Engineer: How does a nanobody cover a largely helical surface where hydrophobic side chains lie among charged ones? The target is the RNase III domain of Ribonuclease 3 from Rhodobacter capsulatus.

Target sequence: LSAFMDRLGHRFTTPEHLVRALTHSSLGSATRPDNQRLEFLGDRVLGLSMAEALFHADGRASEGQLAPRFNALVRKETCAAVARDIDLGAVLKLGRSEMMSGGRRKDALLGDAMEAVIAAVYLDAG

Starting nanobody: EVQLVESGGGLVQPGRSLTLSCAASGFTFSSNAMTWYRQAPGKQRELVAFIFLDSTDYADSVKGRFTISRDNAKNSIYLQMNSLRPEDTALYYCAALDLPPALILRIKDYWGQGTQVTVSS

Structure prediction before any mutation:
């Protein structure tokens, strides 16, 4: 996890948020919370961060010009690409069946986990 | 350190074509959002073209005439400018939005020095 925190660019004060963010629902239980609630939060955090970045980058852009750029930045495929760049799949915790079906490389799982990690960073930094 | 170097500007006649290049260096990741901007004298800077992964977008004034493209092997983006008009005269800038791993903590943008395009008879 230490190497992953370095690739992510954030070192956690409360590592429990990161552990939860990396726990896919296939491994979740009553005593081991999965990342789904963090994904929900992370989607909104990502949206705010990207909207703010676009707002500052082009102060003359209309809302209609900003929307396609925003959508490109926040879509699930983007989150999956980012997850691959930092090798999130290597630290993702999956149930055995999901792991054997190649879950560490699936765009949907990587995208969801990336958003959950974004939420974990937000809660720890914030 | 991220550096962006534009090239390919010059003086051209209306109706002609020109290709701008932007070479990027110092990125820690292969995925980033890249943009061409332009600024005419006495005017505010405006976005010309945007590219990220397979997505592109253009200012209305250049749609159908300009094409942005990316060559990841050369770490470069290009702007093919066709059917140039005098109103395309501007200093053209390349910019990069450095995305992950610091997606939400700190988003950095980087700018080139610009390359002048002058469209005149």
């Amino acid at each position: 996890l230490s190497a992953f925190m370095d690739r992510l660019g954030h070192r956690f004060t409360t590592p429990e948020h990161l552990v939860r963010a990396l726990t896919h629902s296939s491994l979740g239980s009553a005593t081991r919370p999965d990342n789904q609630r963090l994904e929900f939060l992370g989607d909104r955090v990502l949206g705010l961060s990207m909207a703010e970045a676009l707002f500052h980058a082009d102060g003359r852009a209309s809302e209609g010009q900003l929307a396609p750029r925003f959508n490109a930045l926040v879509r699930k495929e983007t989150c999956a690409a980012v997850a691959r760049d930092i090798d999130l799949g290597a630290v993702l915790k999956l149930g055995r069946s999901e792991m054997m079906s190649g879950g560490r490389r699936k765009d949907a799982l990587l995208g969801d986990a990336m958003e959950a990690v974004i939420a974990a960073v937000y809660l720890d930094a914030g | 350190e991220v550096q962006l170097v534009e090239s390919g500007g010059g003086l051209v006649q209306p109706g002609r074509s020109l290709t701008l290049s932007c070479a990027a260096s110092g990125f820690t990741f292969s995925s980033n959002a890249m943009t061409w901007y332009r600024q005419a004298p006495g005017k505010q800077r405006e976005l010309v073209a945007f590219i990220f992964l397979d997505s592109t977008d253009y200012a209305d004034s250049v749609k159908g005439r300009f094409t942005i493209s990316r060559d990841n092997a050369k770490n470069s983006i290009y702007l093919q400018m066709n059917s140039l008009r005098p109103e395309d005269t501007a200093l053209y800038y390349c910019a990069a939005l450095d995305l992950p791993p610091a997606l939400i903590l700190r988003i950095k943008d980087y700018w080139g020095q610009g390359t002048q395009v002058t469209v005149s008879s």

Analyst: The structures and outcomes here are all computed, not measured. Initially, the binder's CDR3 lies against mostly nonpolar target residues, CDR2 meets the target between R69 and T78, and the framework also makes contact. Each mutant is built on and compared with the incumbent, the best design so far.

Engineer: Would D57E strengthen the binder's grip?

Analyst: No, predicted binding stays roughly where it was. This CDR2 residue trades a salt bridge with target R69 for packing against P68, and binder Y37 loses its hydrogen bond to the backbone of target A57. The incumbent stays.

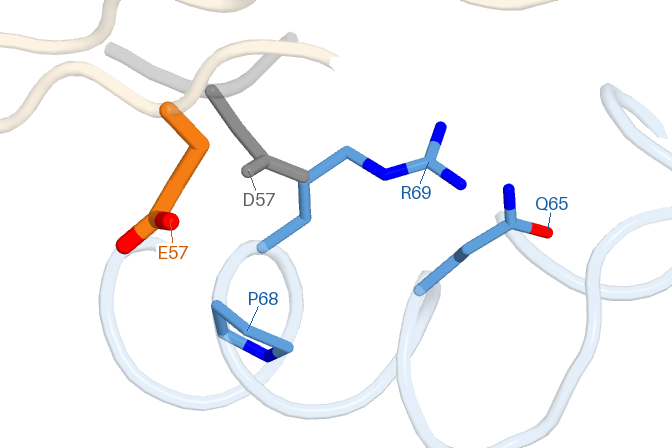
D57E near target Q65, P68 and R69, with the old side chain gray, the new one orange and target residues blue. Each close-up shows one of several predicted models, with close polar atoms joined by dashes; some don't hold up in repeat predictions, and the text doesn't count them.

Engineer: Does the S55V mutant bind less well?

Analyst: No, about as well in the prediction, so it is not adopted. Valine lacks the hydroxyl that this CDR2 serine offers target R75, though its own placement is uncertain.

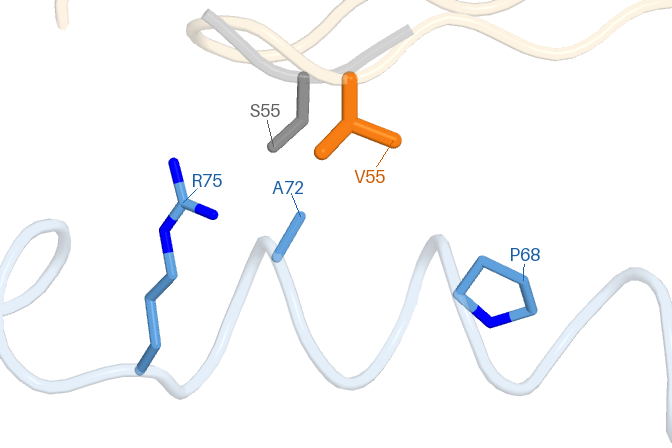
S55V near target P68, A72 and R75.

Engineer: Characterise the outcome of I104S.

Analyst: Predicted binding is impaired. This CDR3 isoleucine nestles among target V45, S49, I118, V121 and Y122. Serine cannot be placed reliably, but is probably too small and polar for that mostly hydrophobic patch.

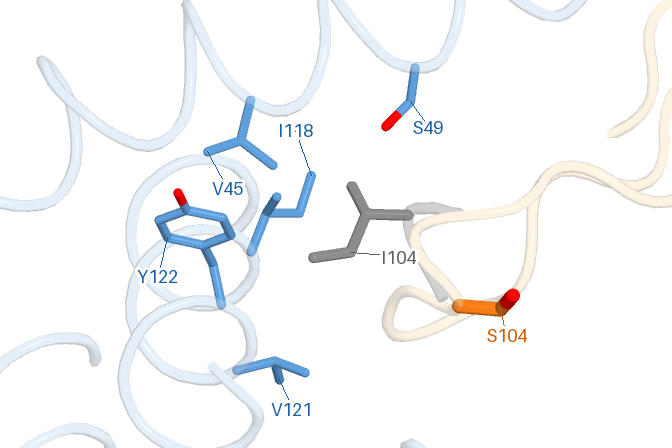
I104S near target V45, S49, I118, V121 and Y122.

Engineer: What is the expected outcome of S55T?

Analyst: Likely comparable to the incumbent, which stays. Threonine keeps the hydrogen bond to target R75 and adds packing against A72, without evident benefit.

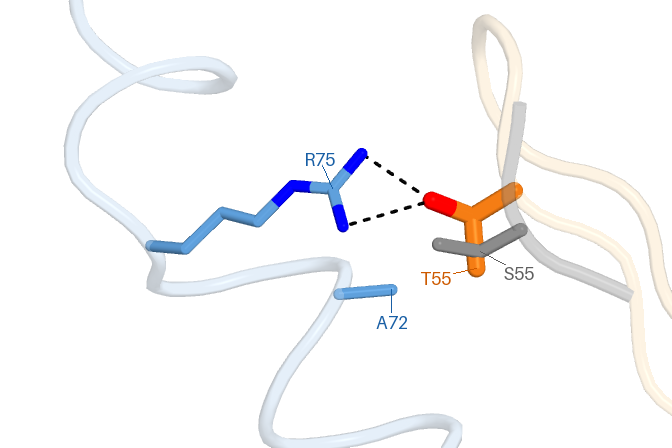
S55T beside target A72 and R75.

Engineer: Would S31P/M34R/D57E strengthen the grip?

Analyst: Yes, it strengthens predicted binding and becomes the incumbent. In CDR1, S31 only grazes target D85, whereas proline rests against A81, V82 and D85. Binder position 34 has no persistent contact either way, and E57 again exchanges target R69 for P68. Binder Y37 loses its hydrogen bond, and I104 some packing. The proline ring plausibly helps, but no mutant isolates it.

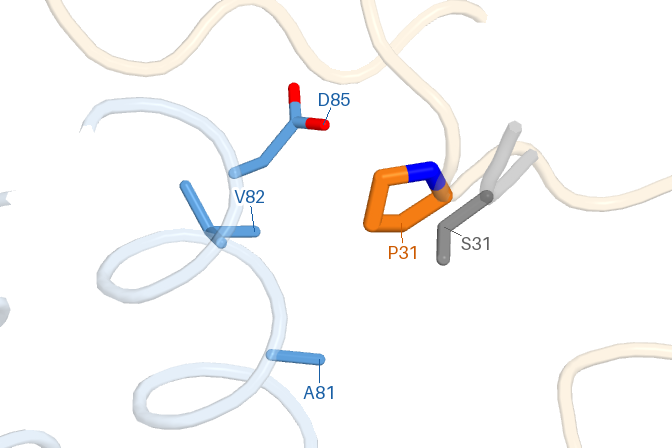
S31P beside target A81, V82 and D85.

Engineer: Does T28V/F29Y/S30T/D54I bind less well than that incumbent?

Analyst: Yes, less well by prediction. In the incumbent's CDR1, F29 lies against target I86, S30 hydrogen-bonds to target D85, and T28 has no stable partner. CDR2's D54 skims target R75. Disturbing the CDR1 fit may be costly, but the new geometry is uncertain and no single substitution can be blamed.

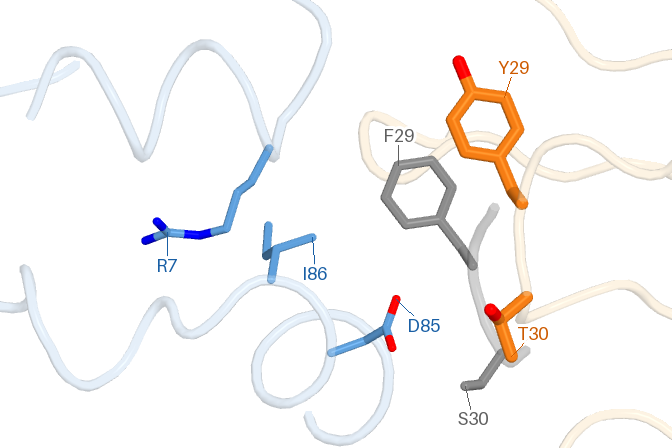
F29Y and S30T near target R7, D85 and I86.

Engineer: How would you characterise L97I?

Analyst: Modelled binding is impaired. This CDR3 leucine only brushes target L73, and isoleucine has no dependable placement, so the contacts leave the loss unexplained.

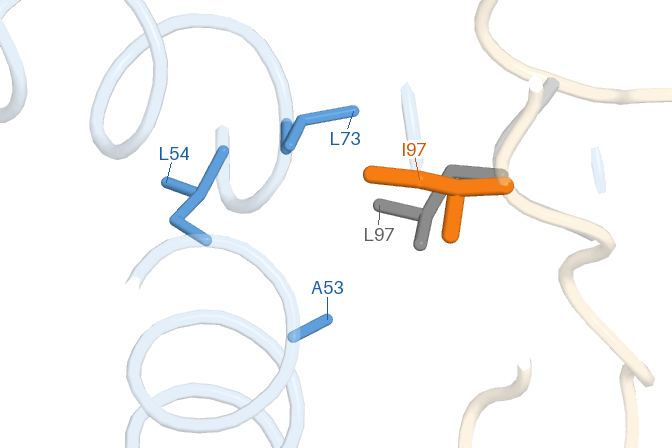
L97I near target A53, L54 and L73.

Engineer: What do you expect from L53I?

Analyst: Likely impaired binding. This CDR2 leucine makes only glancing contact with target R75 and T78. Branching nearer the backbone might strain the loop, but no reliable structure supports that guess.

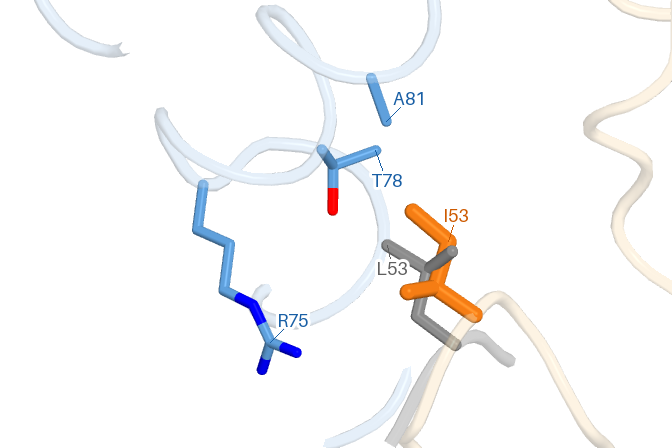
L53I near target R75, T78 and A81.

Engineer: Would S55V/L97I/P100N/D109V tighten the grip?

Analyst: Yes, computed binding strengthens, and all four enter the incumbent. Binder V55 and CDR3's V109 turn marginal contacts into packing against target A72 and A57, respectively. I97 grazes target M50, L54 and L73, while binder N100 just reaches target L8. Binder I104 gains packing on target S49 and I118 and a backbone hydrogen bond to S49, though binder P101 and A102 shed contacts. Valine plausibly suits an alanine neighbour better than aspartate does, but credit belongs to the combination: alone, earlier, S55V is neutral and L97I harmful.

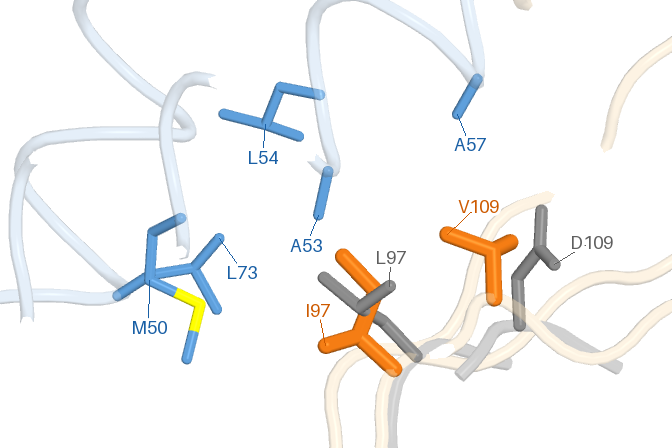
L97I and D109V near target M50, A53, L54, A57 and L73.

Engineer: Does V55S/E57D/L99P bind less well?

Analyst: Yes, it is predicted to. Binder S55 regains its hydrogen bond to target R75, and position 57 remains marginal. In CDR3, L99 lies against target M50 and L73, whereas proline meets V82 instead. Lost packing or a constrained backbone could be responsible, though the substitutions are not separated.

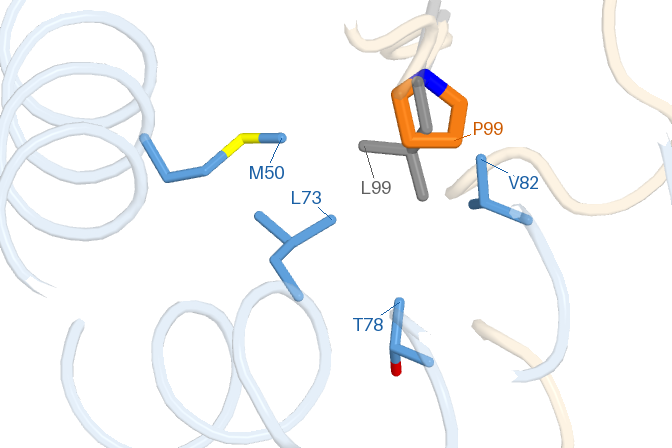
L99P near target M50, L73, T78 and V82.

Engineer: Characterise the effect of P101D.

Analyst: Predicted binding is essentially unchanged, and proline stays. Aspartate gives up this CDR3 position's contacts with target L8, V82 and M114, and binder S30 loses its hydrogen bonds to target D85. Binder L103 picks up target V82, M114 and I118, which may compensate.

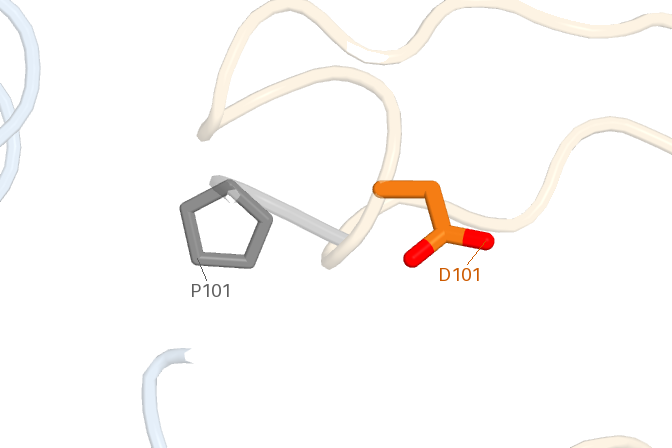
P101D, with the old binder laid onto the new pose.

Engineer: What is expected of F50K/N100M/I104V/I107L?

Analyst: Likely severely impaired binding. In the incumbent, CDR2's F50 leans on target R69. In CDR3, N100 skims target L8, I104 sits among target V45, L46, S49 and I118, and I107 covers target M50 and A53. Lysine could repel the arginine and valine could underfill its patch, but the mutant's pose is unresolved and the causes inseparable.

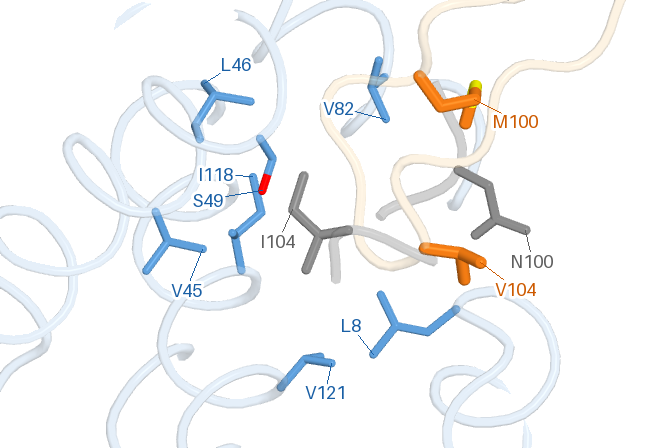
I104V and N100M near target L8, V45, L46, S49, V82, I118 and V121.

Engineer: Would F52Y strengthen binding?

Analyst: No, the modelled grip stays about level, so the incumbent stands. This CDR2 ring still covers target A72 and L73, while a hydrogen bond replaces its packing on T78.

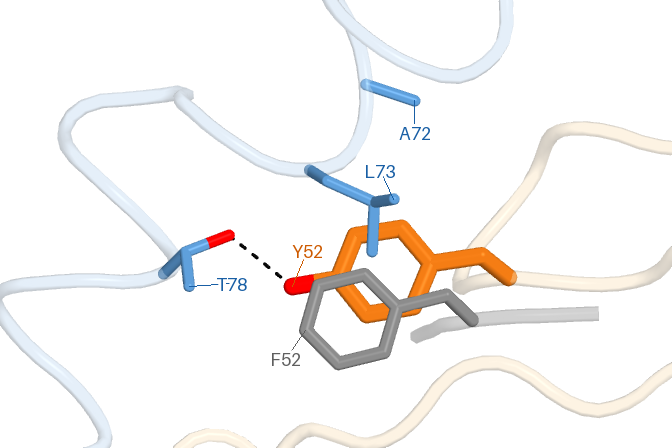
F52Y beside target A72, L73 and T78.

Engineer: Does D98E bind less well?

Analyst: No, it is predicted to bind far better, and becomes the incumbent. Neither acid at this CDR3 position holds a lasting target contact, so the effect is presumably indirect. Binder F29 gains target V82, binder P31 gains target T78, and binder Y37 recovers its hydrogen bond to target A57, while binder L47 and I107 lose contacts. These shifts do not clearly explain so large a gain.

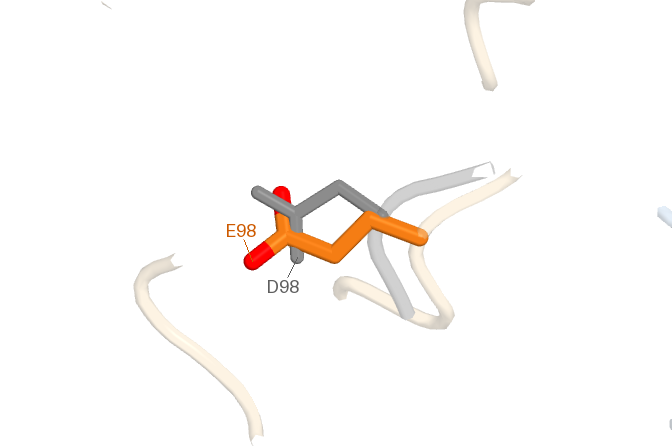
D98E, with no target residue close enough to draw.

Engineer: Characterise the outcome of F52H.

Analyst: Computed binding is about unchanged, and phenylalanine stays. Like tyrosine, histidine keeps target A72 and L73 and hydrogen-bonds to T78, suggesting that various flat rings fit here.

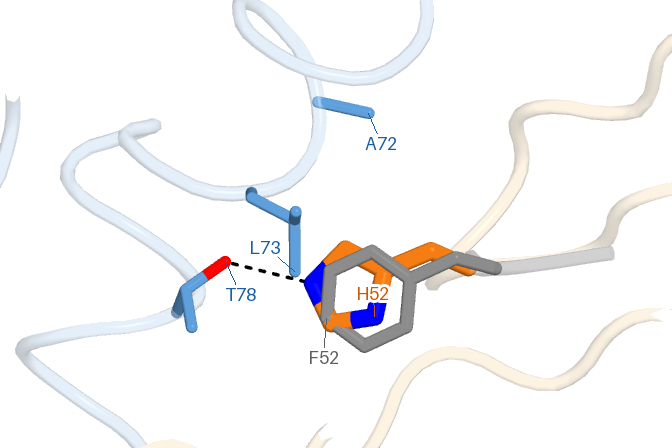
F52H beside target A72, L73 and T78.

Engineer: What is the expectation for F52I/A102I/V109Y?

Analyst: Likely impaired binding. Binder I52 keeps target A72 but loses L73 and T78. CDR3's I102 extends from target G9 to L8 and H10, while binder Y109 keeps target A57 but loses A53. Binder Y37's hydrogen bond also goes. Removing the ring at 52 may matter, but that is not isolated.

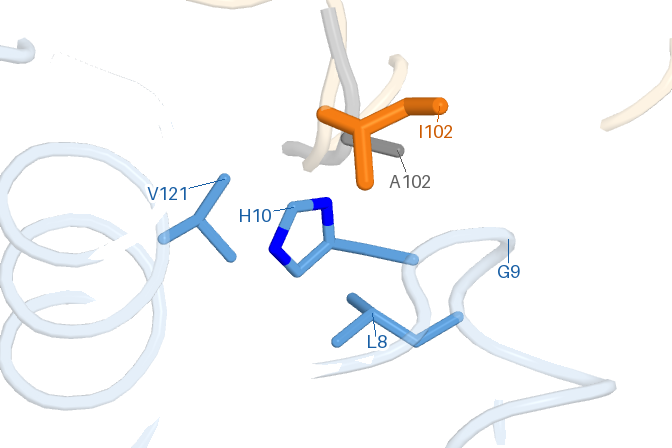
A102I near target L8, G9, H10 and V121.

Engineer: Would the reversion I97L strengthen the grip?

Analyst: No, predicted binding hardly moves, and isoleucine stays. Packing shifts from target A53 and L54 to M50, A53 and L73, while binder V109 loses its contacts. Given the earlier L97I result, the preference here seems to depend on the surrounding sequence.

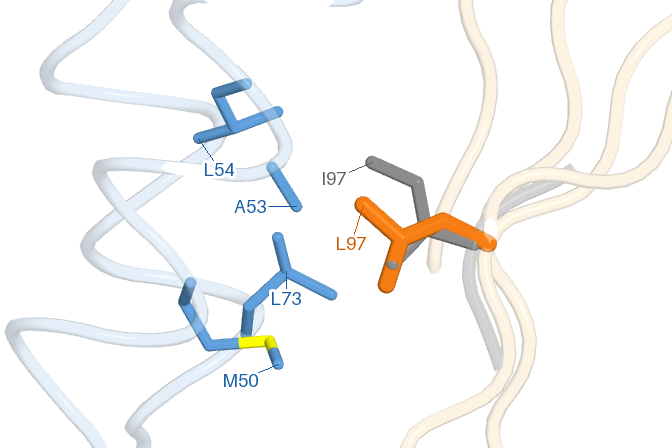
I97L near target M50, A53, L54 and L73.

Engineer: Does L105R bind less well?

Analyst: No, it is predicted to bind better, and is kept. Arginine preserves this CDR3 position's packing on target Y122 and A125, reaches G126 and hydrogen-bonds to the Y122 backbone. Binder I104 also regains target Y122. Arginine's long stem probably stands in for leucine while its tip adds a polar anchor.

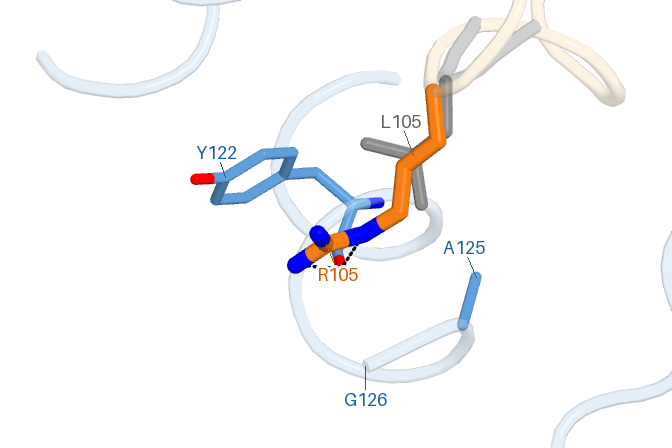
L105R beside target Y122, A125 and G126.

Engineer: Which design is best overall?

Analyst: The one carrying S31P/M34R/S55V/D57E/L97I/D98E/P100N/L105R/D109V. It is predicted to bind far better than the start, with a confidently modelled interface.

Its sequence: EVQLVESGGGLVQPGRSLTLSCAASGFTFSPNARTWYRQAPGKQRELVAFIFLDVTEYADSVKGRFTISRDNAKNSIYLQMNSLRPEDTALYYCAAIELNPALIRRIKVYWGQGTQVTVSS

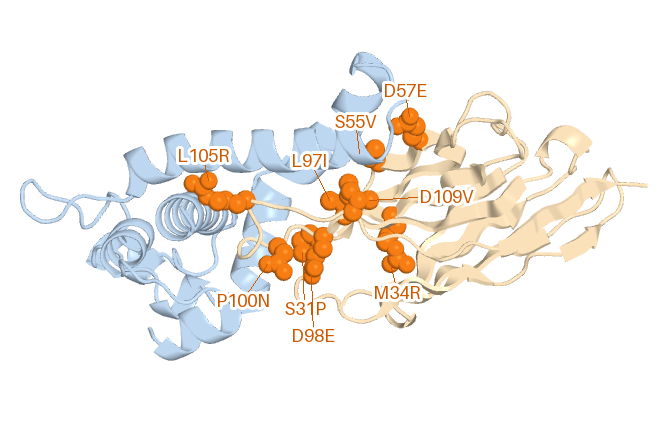
The final complex, with the target pale blue, the binder pale orange and side chains that differ from the start as orange spheres.

Engineer: So what does this target want from a binder?

Analyst: The predictions favor a hydrophobic CDR3 centre, with I104 against target V45, L46 and I118, supported by aliphatic side chains at binder 97, 99, 107 and 109. They also favor arginine at 105 and, for unclear reasons, glutamate at 98. In CDR2, they support leucine at 53 and a ring at 52 over target A72 and L73, while binder 55 and 57 are tolerant. In CDR1, F29 and P31 cover target V82. Polar pairs complete the modelled interface: binder S30, D54 and E57 meet target D85, R75 and R69, respectively.

The predictions argue against serine at binder 104 and isoleucine at 53. Less certainly, because they appear only in combinations, lysine at 50, isoleucine at 52 and proline at 99 are also worth avoiding.